An isoleucine on a helix of the target, a DUF86 domain-containing protein from Methanoregulaceae, sits where the CDR1 and CDR2 loops of the starting nanobody meet. Nearby glycines leave the helix surface open, and charged residues line the edges of the site. All structures and binding outcomes here are computed predictions, not measurements.

Target sequence: MSEKRAYALFLYDMACAVDKILEYTKSLSRQNLLENELVKDAILRNIQVLGDAAKKVPPEFIASHQEIDWKGIAGLRDIITHQYFRVDWNILWTTIQEDLPPLSSTLHSLLERSLADDNGRSV

Starting binder: QLQLVESGGGLVQAGGSMRLSCAASGSVSSDIMGWHRQAPGKQRELVAAIVLRVAIYDDSVKGRFTISRDNTKNTVYLQMNSLKVEDTAVYYCARKDTDDDEFRYWGQGTQVTVSS

Co-folded model of the target and the binder:
């Protein structure tokens, strides 16, 4: 089994999930989000995809790329899916605005390096 | 072995405020951390949890309690405002790993007593 294909698929899933959340919220205010149950559900679904993919990234890759908080991302998925609690959407809004854009950039950079290494191209 | 030590409990009047602290013996920055409470004769119940900066709350405390963390001190806090007599309980700090269904690591607890 190709090790590069295994983690690249999970990185791709993570990047797509993050980018969907950013797209769904880019033209909303916080108040618009708080009043929009459909977008909230879509965000929670994509956090689940993000965390599930993070859990599948091989341990060797995780050890080499601690710039991503893999355990924290997996934990976020866990608390939003163990559902007798109320998510604080004010804080989650802040997470979307401040933490997801850098995460998206990092994931895309890792994907680009993975493809360059696999093809033998560096520049 | 991870150890969790709660502090900050005591006696407070209804309507008052109190801040609980939970000092961890090691890094908990990536963990799900929670505050639970157990009132006399009741089951232990989760009050609030935090992972990264995202927090969740039981409905009975939302708007009154705030969970937060300081990763440089390996410490989790519970700020409790507008306290009610029914908030009287032993409060426990706990940690859950992402691959577990349950909180596994518990502090000894700190008593909070709210007088009318």
């Amino acid at each position: 089994m190709s090790e590069k294909r295994a983690y690249a698929l999970f990185l791709y899933d993570m990047a797509c999930a993050v980018d969907k959340i950013l797209e769904y919220t880019k033209s909303l205010s916080r108040q618009n989000l708080l009043e929009n149950e459909l977008v909230k559900d879509a965000i929670l679904r994509n956090i689940q995809v993000l965390g599930d993919a993070a859990k599948k990234v091989p341990p060797e890759f995780i050890a080499s790329h601690q710039e991503i908080d893999w355990k924290g991302i997996a934990g976020l998925r866990d608390i939003i899916t163990h559902q007798y609690f109320r998510v604080d959407w004010n804080i989650l809004w802040t997470t979307i605005q401040e933490d997801l854009p850098p995460l998206s950039s990092t994931l895309h950079s890792l994907l680009e390096r993975s493809l360059a290494d696999d093809n033998g191209r560096s520049v | 072995q991870l150890q969790l030590v709660e502090s900050g409990g005591g006696l407070v009047q209804a309507g008052g405020s109190m801040r609980l602290s939970c000092a961890a013996s090691g890094s908990v920055s990536s963990d799900i951390m929670g505050w639970h409470r157990q009132a006399p004769g009741k089951q232990r119940e989760l009050v609030a949890a935090i992972v990264l900066r995202v927090a969740i709350y039981d409905d009975s405390v939302k708007g009154r309690f705030t969970i937060s963390r300081d990763n440089t001190k390996n410490t989790v806090y519970l700020q409790m405002n507008s306290l009610k007599v029914e908030d009287t309980a032993v409060y426990y700090c706990a940690r859950k790993d992402t691959d577990d269904d349950e909180f596994r690591y518990w502090g000894q607890g700190t008593q909070v007593t709210v007088s009318s």

Numbering is sequential along each chain and follows no antibody scheme. Each mutant is built on and compared with the current lead, initially the starting binder.

As for V54A/D97T, the binder ends up with far worse predicted binding. In the lead, binder Val54 rests against target Leu76 and Thr95, and binder Asp97 forms a salt bridge with target Lys71. Alanine shrinks the nonpolar surface and threonine removes the charge. Either could matter, but the mutant has no reliable bound structure to inspect.

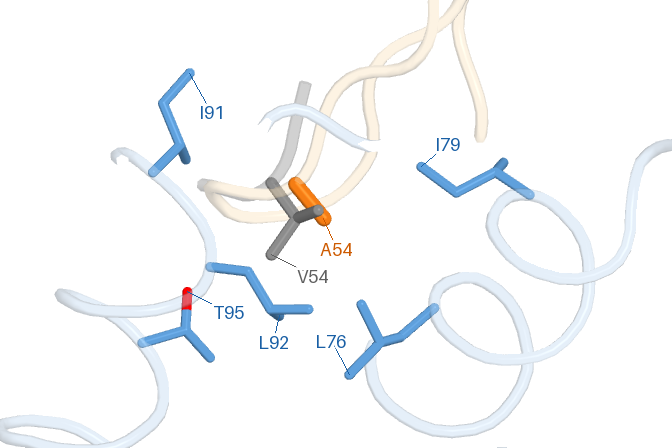
V54A near target Leu76 and Thr95, with the old side chain gray, the new one orange and target residues blue. Dashes in these pictures mark polar contacts in a single prediction; some don't hold up in repeat predictions, and the text doesn't count them.

R53T/Y57F makes the binder's modelled binding worse. Binder Arg53 pairs with target Glu98 and Asp99, which a short, neutral threonine cannot do. Binder Tyr57 touches target Asp88 and hydrogen-bonds to target Arg86 backbone to backbone, a bond phenylalanine could keep. The lost charge is the likelier cause, although the mutant's position is uncertain.

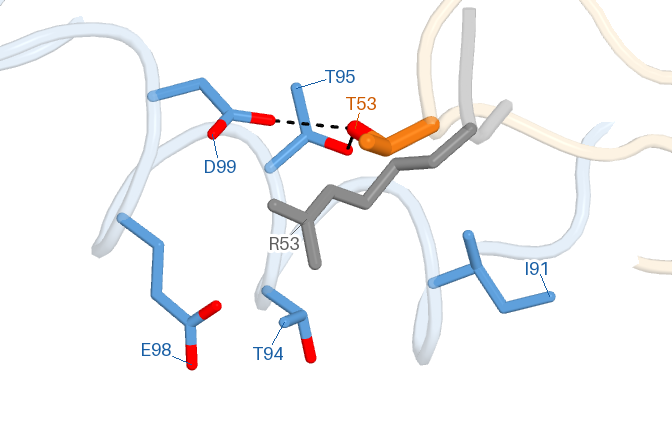
R53T with target Thr95, Glu98 and Asp99.

With S30W/L52K/R53N, the binder is expected to bind far less avidly. Binder Ser30 hydrogen-bonds to target Asp69, and binder Leu52 covers target Asp69 and Gly72. Tryptophan trades a small hydroxyl for bulk, lysine brings charge to a close packing contact, and asparagine gives up the salt bridges at position 53. No dependable complex emerges to separate these effects.

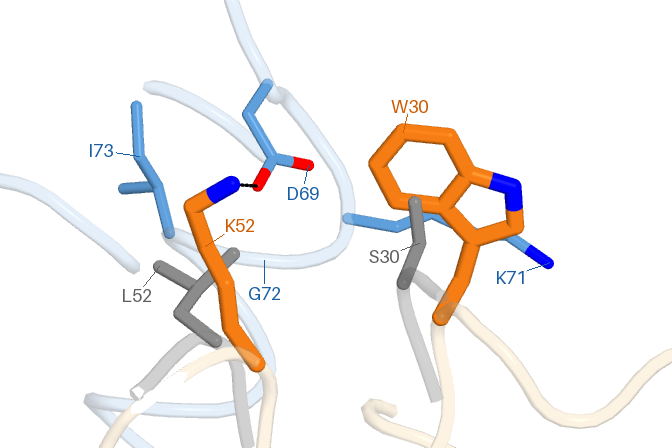
S30W and L52K beside target Asp69, Lys71 and Gly72.

As for I56E/D99N, predicted binding ends up far worse. Binder Ile56 nestles among target Ile79, Arg86 and Val87, whereas the binder's own Asp99 only grazes target Asp78. The mutant cannot be placed with confidence, but partly burying a carboxylate against isoleucine and valine would plausibly be costly, even near an arginine.

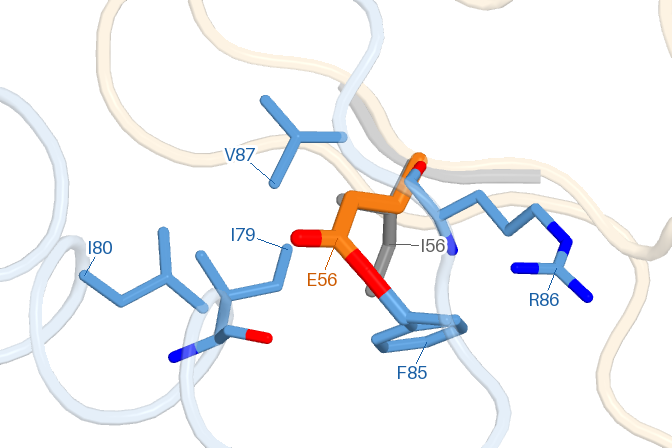
I56E among target Ile79, Arg86 and Val87.

I32L/R53W/V54W/K96D makes computed binding far worse. In the lead, binder Ile32 lies on target Gly75 and Ile79, and binder Lys96 brushes target His82. The changes reshape the first and reverse the charge of the second. The adjacent tryptophans remove the pairing with target Glu98 and Asp99 and may crowd target Leu76, though the new contacts are unresolved.

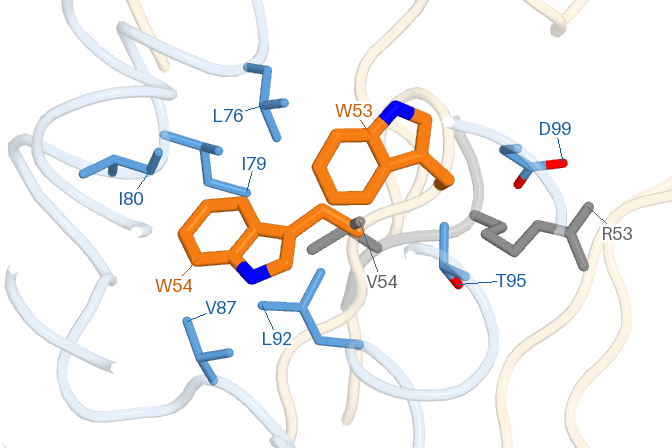
R53W and V54W near target Leu76, Thr95 and Asp99.

With S29N/V51L/K96N, the binder is predicted to bind far less avidly. Binder Ser29 and Lys96 make only glancing contacts, but binder Val51 fits against target Gly72, Gly75, Leu76 and Ile79. Glycines allow a very close approach to a helix, so the longer leucine may push the loop away. No trustworthy structure is available to confirm this.

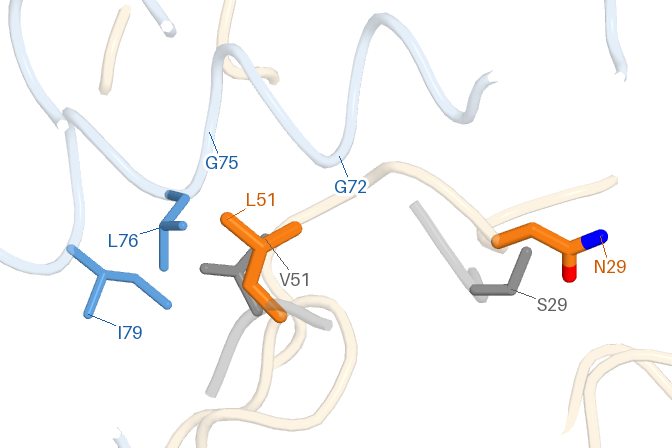
V51L and S29N, with target Gly72, Gly75, Leu76 and Ile79.

As for I56L/Y57S/R95E, the binder ends up with far worse modelled binding. Glutamate should relieve the repulsion between binder Arg95 and target Lys71. However, leucine moves the side-chain branch facing target Ile79 and Val87, and serine removes the ring beside target Asp88. Disturbed packing may outweigh any electrostatic benefit, although the mutant settles into no clear arrangement.

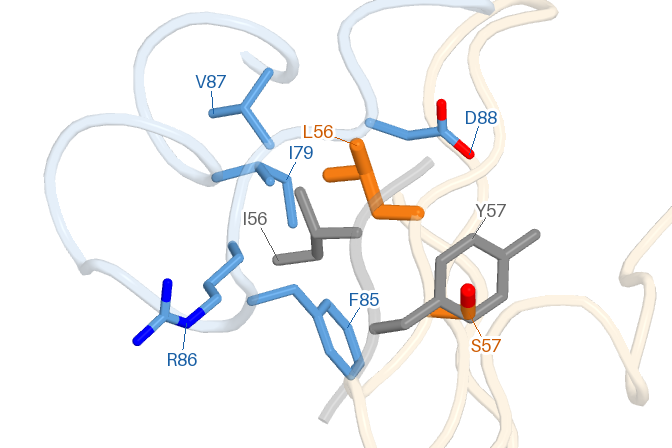
I56L and Y57S beside target Ile79, Arg86, Val87 and Asp88.

D31E/R53K/T98V/R104G makes predicted binding better, and this mutant becomes the current lead. Binder Glu31 keeps the salt bridge to target Lys71, and binder Lys53 keeps those to target Glu98 and Asp99. Binder Val98 still meets target Ala74 and now reaches target Lys55, while position 104 has no lasting contact before or after. Elsewhere, binder Lys96 gains a salt bridge to target Asp78 as binder Asp97 loses its own to Lys71. Conserving the interface charges while adjusting their reach may help, but no single change can be credited.

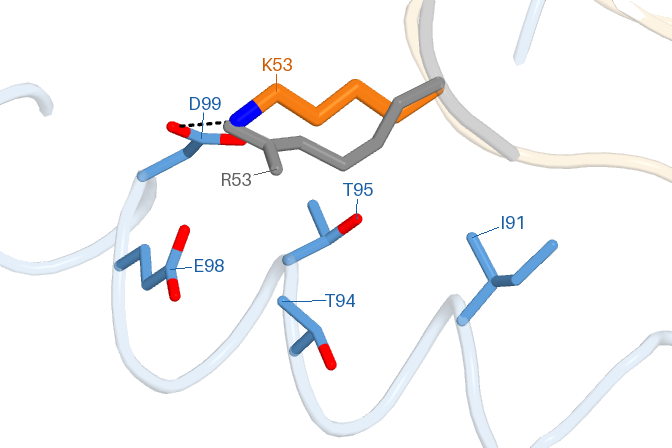
R53K with target Thr95, Glu98 and Asp99.

With S29L/I56V, the binder is expected to bind far less avidly. Binder Ser29 only skims target Asp69, so leucine would add a nonpolar group at a polar edge. Valine trims a carbon from the side chain facing target Ile79 and Val87. Without a credible bound structure, the size of the loss remains unexplained.

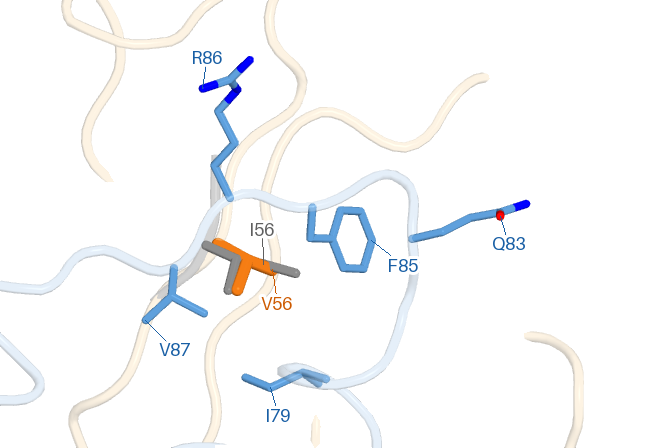
I56V among target Ile79, Gln83, Arg86 and Val87.

As for A55T/D97E/D101E, the binder ends up with better computed binding, and all three changes are carried forward. Binder Thr55 retains alanine's backbone hydrogen bond to target Asp88. On the binder's CDR3, Glu97 now just reaches target Asp78, and position 101 remains without a steady partner. Binder Leu52 gains contact with target Leu76, while binder Lys53 loses its bridge to target Glu98. These mixed shifts do not clearly explain the gain.

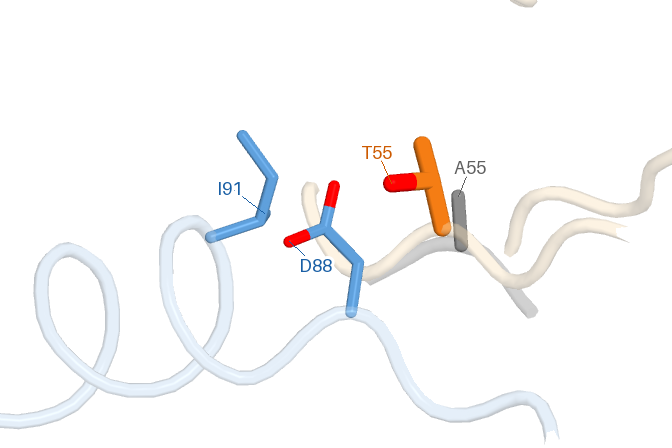
A55T beside target Asp88 and Ile91.

E31Y/I32W/D58V makes modelled binding far worse. In the lead, binder Glu31 and Asp58 form salt bridges with target Lys71 and Arg86 respectively, and both charges are removed. Binder Ile32 lies close against target Gly75, Asp78 and Ile79, where tryptophan may not fit. The mutant's own contacts cannot be assigned reliably.

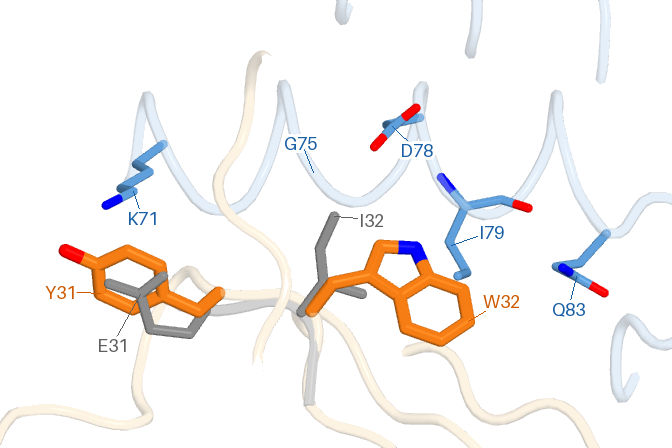
I32W and E31Y, laid onto the earlier design's pose, near target Lys71, Gly75, Asp78 and Ile79.

With E31D/T55V/I56V/V98T, the binder is predicted to bind less avidly. All four positions keep their partners, and binder Val55 even adds packing against target Asp88 and Ile91. Binder Val56 still touches target Ile79, Gln83, Arg86 and Val87, so valine can be accommodated there. Binder Ile32, however, loses contact with target Asp78. Shorter side chains at 31 and 56 may loosen the fit, but the contacts offer little evidence.

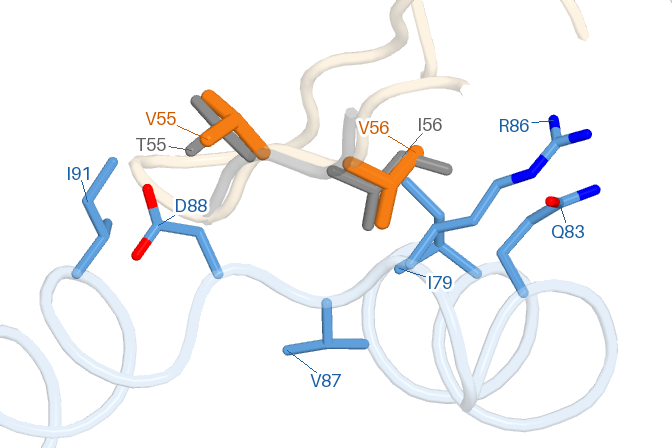
I56V and T55V with target Ile79, Val87, Asp88 and Ile91.

As for V28I/A49G, predicted binding ends up better, and the mutant becomes the current lead. Binder position 28 has no persistent target contact in either form, and position 49 stays at the fringe of target Ile79. The only new feature, binder Arg95 approaching target Lys71, should be repulsive. The contacts therefore do not explain the gain, which might reflect how the loops are supported.

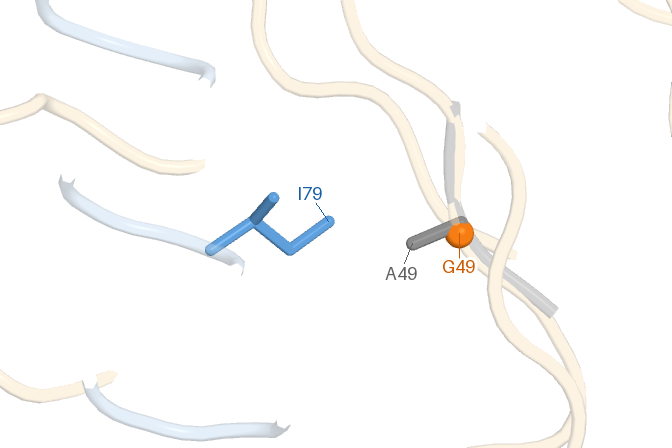
A49G near target Ile79.

E31D/K53R/T55A/F103W makes computed binding worse. Binder Arg53 bridges both target Glu98 and Asp99, where lysine engages only Asp99. Binder Asp31 and Ala55 keep the bonds to target Lys71 and Asp88, and position 103 still makes no steady contact. However, binder Ile32 and Lys96 both lose hold of target Asp78, which may cost more than the added bridge returns.

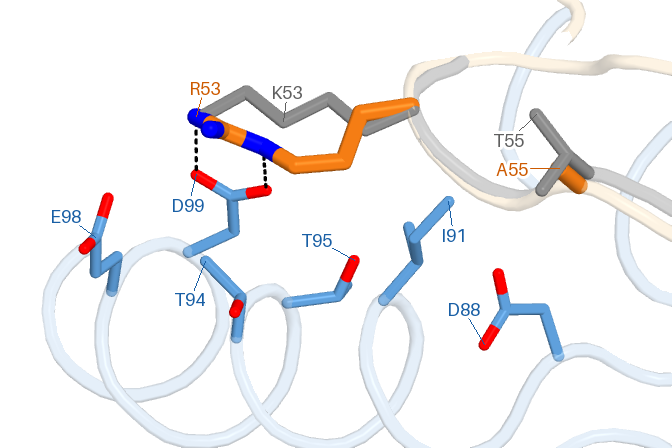
K53R and T55A with target Asp88, Glu98 and Asp99.

With G49K/L52I/I56V/D100P, the binder is expected to bind far less avidly. Lysine places a long, charged chain near target Ile79, and isoleucine reshapes the contact of binder Leu52 with target Asp69, Gly72 and Ile73. Valine shortens position 56, while proline constrains CDR3 near target Asp78. No convincing complex is found, and the cause cannot be isolated.

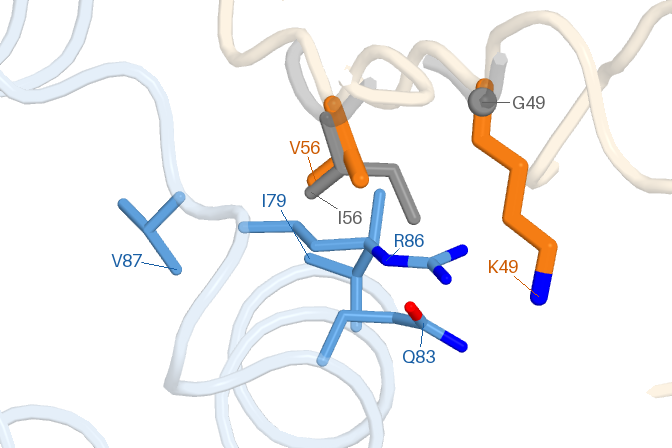
I56V and G49K near target Ile79, Gln83, Arg86 and Val87.

As for S30D/L52M/K53Y/I56W, the binder ends up with far worse modelled binding. Aspartate sets a negative charge beside target Asp69, formerly the serine's hydrogen-bond partner, and tyrosine forfeits the salt bridge to target Asp99. Methionine is more flexible than leucine, and tryptophan may overfill the space between target Ile79 and Val87. These are inferences from the lead, since the mutant's placement is unclear.

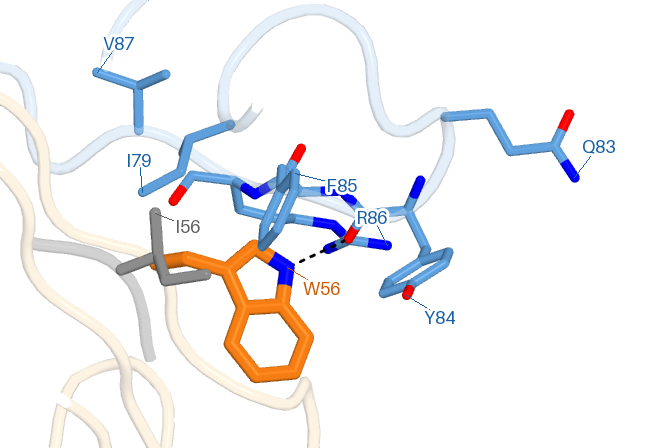
I56W among target Ile79, Gln83, Arg86 and Val87.

E31Y/I32K/I56R/D100K makes predicted binding far worse. The binder gives up the acid paired with target Lys71, and positive charges replace both isoleucines, one facing target Gly75 and Asp78 and the other target Ile79 and Arg86. Lost nonpolar packing and repulsion from Arg86 may outweigh any attraction of the new lysines to Asp78, although no firm structure results.

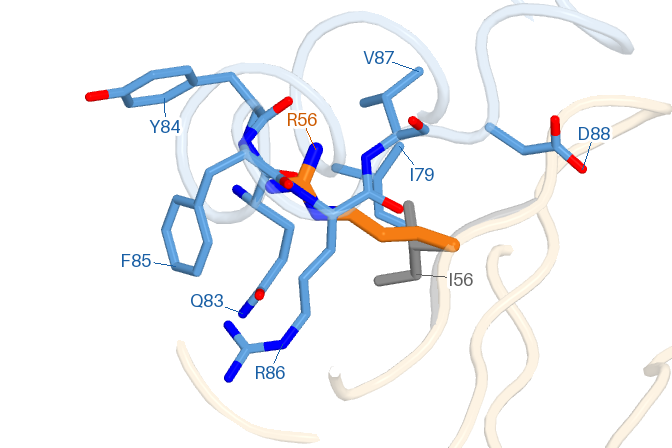
I56R, laid onto the earlier design's pose, with target Ile79, Gln83, Arg86 and Val87.

With V51N/L52A/D58Q, the binder is expected to bind far less avidly. Asparagine puts a polar amide where binder Val51 meets target Gly75, Leu76 and Ile79. Alanine removes most of the side chain covering target Gly72 and Ile73, and glutamine cannot form the salt bridge to target Arg86. Each could contribute, and the bound geometry is undetermined.

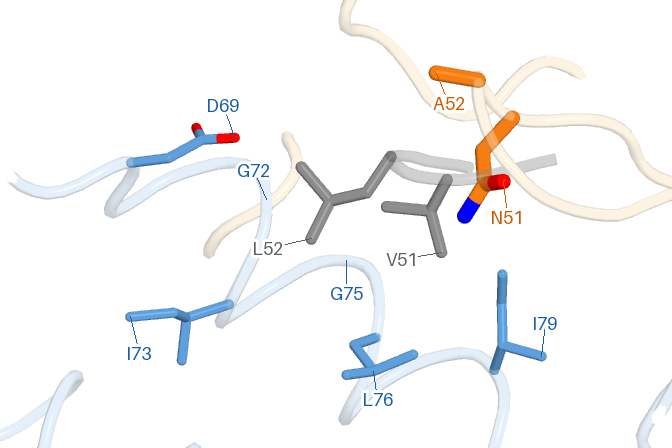
V51N and L52A with target Gly72, Ile73, Gly75, Leu76 and Ile79.

The best design overall is the lead established by V28I/A49G, which carries V28I/D31E/A49G/R53K/A55T/D97E/T98V/D101E/R104G. It is predicted to bind far better than the starting binder, with moderate confidence in its interface.

Final sequence: QLQLVESGGGLVQAGGSMRLSCAASGSISSEIMGWHRQAPGKQRELVAGIVLKVTIYDDSVKGRFTISRDNTKNTVYLQMNSLKVEDTAVYYCARKEVDDEEFGYWGQGTQVTVSS

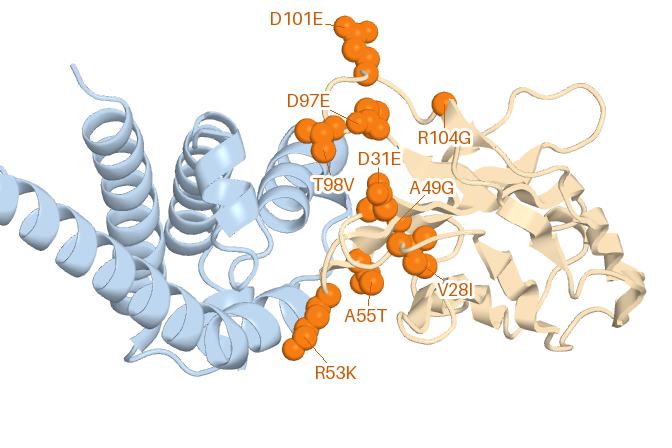
The final complex, with the target pale blue, the binder pale orange and side chains that differ from the start as orange spheres.

The predictions favor a binder that lays medium-sized aliphatic side chains along the target's glycine-bearing helix. Binder Ile32, Val51, Leu52, Val54 and Ile56 cover the surface from target Gly72 through Ile79 to Val87. Beside them, binder positions 55 and 57 bond through their backbones to target Asp88 and Arg86, and the small, polar Ser30 bonds to target Asp69.

Around this core, the predictions favor complementary charges: acids at binder 31 and 58 for target Lys71 and Arg86, and lysines at binder 53 and 96 for target Asp99 and Asp78. Gains come with conservative or peripheral changes. Mutants that put bulky aromatic, polar or charged residues into the aliphatic core, or strip these paired charges, fare poorly and are best avoided. Because every mutant combines changes, these preferences describe a pattern and do not establish the effect of any one residue.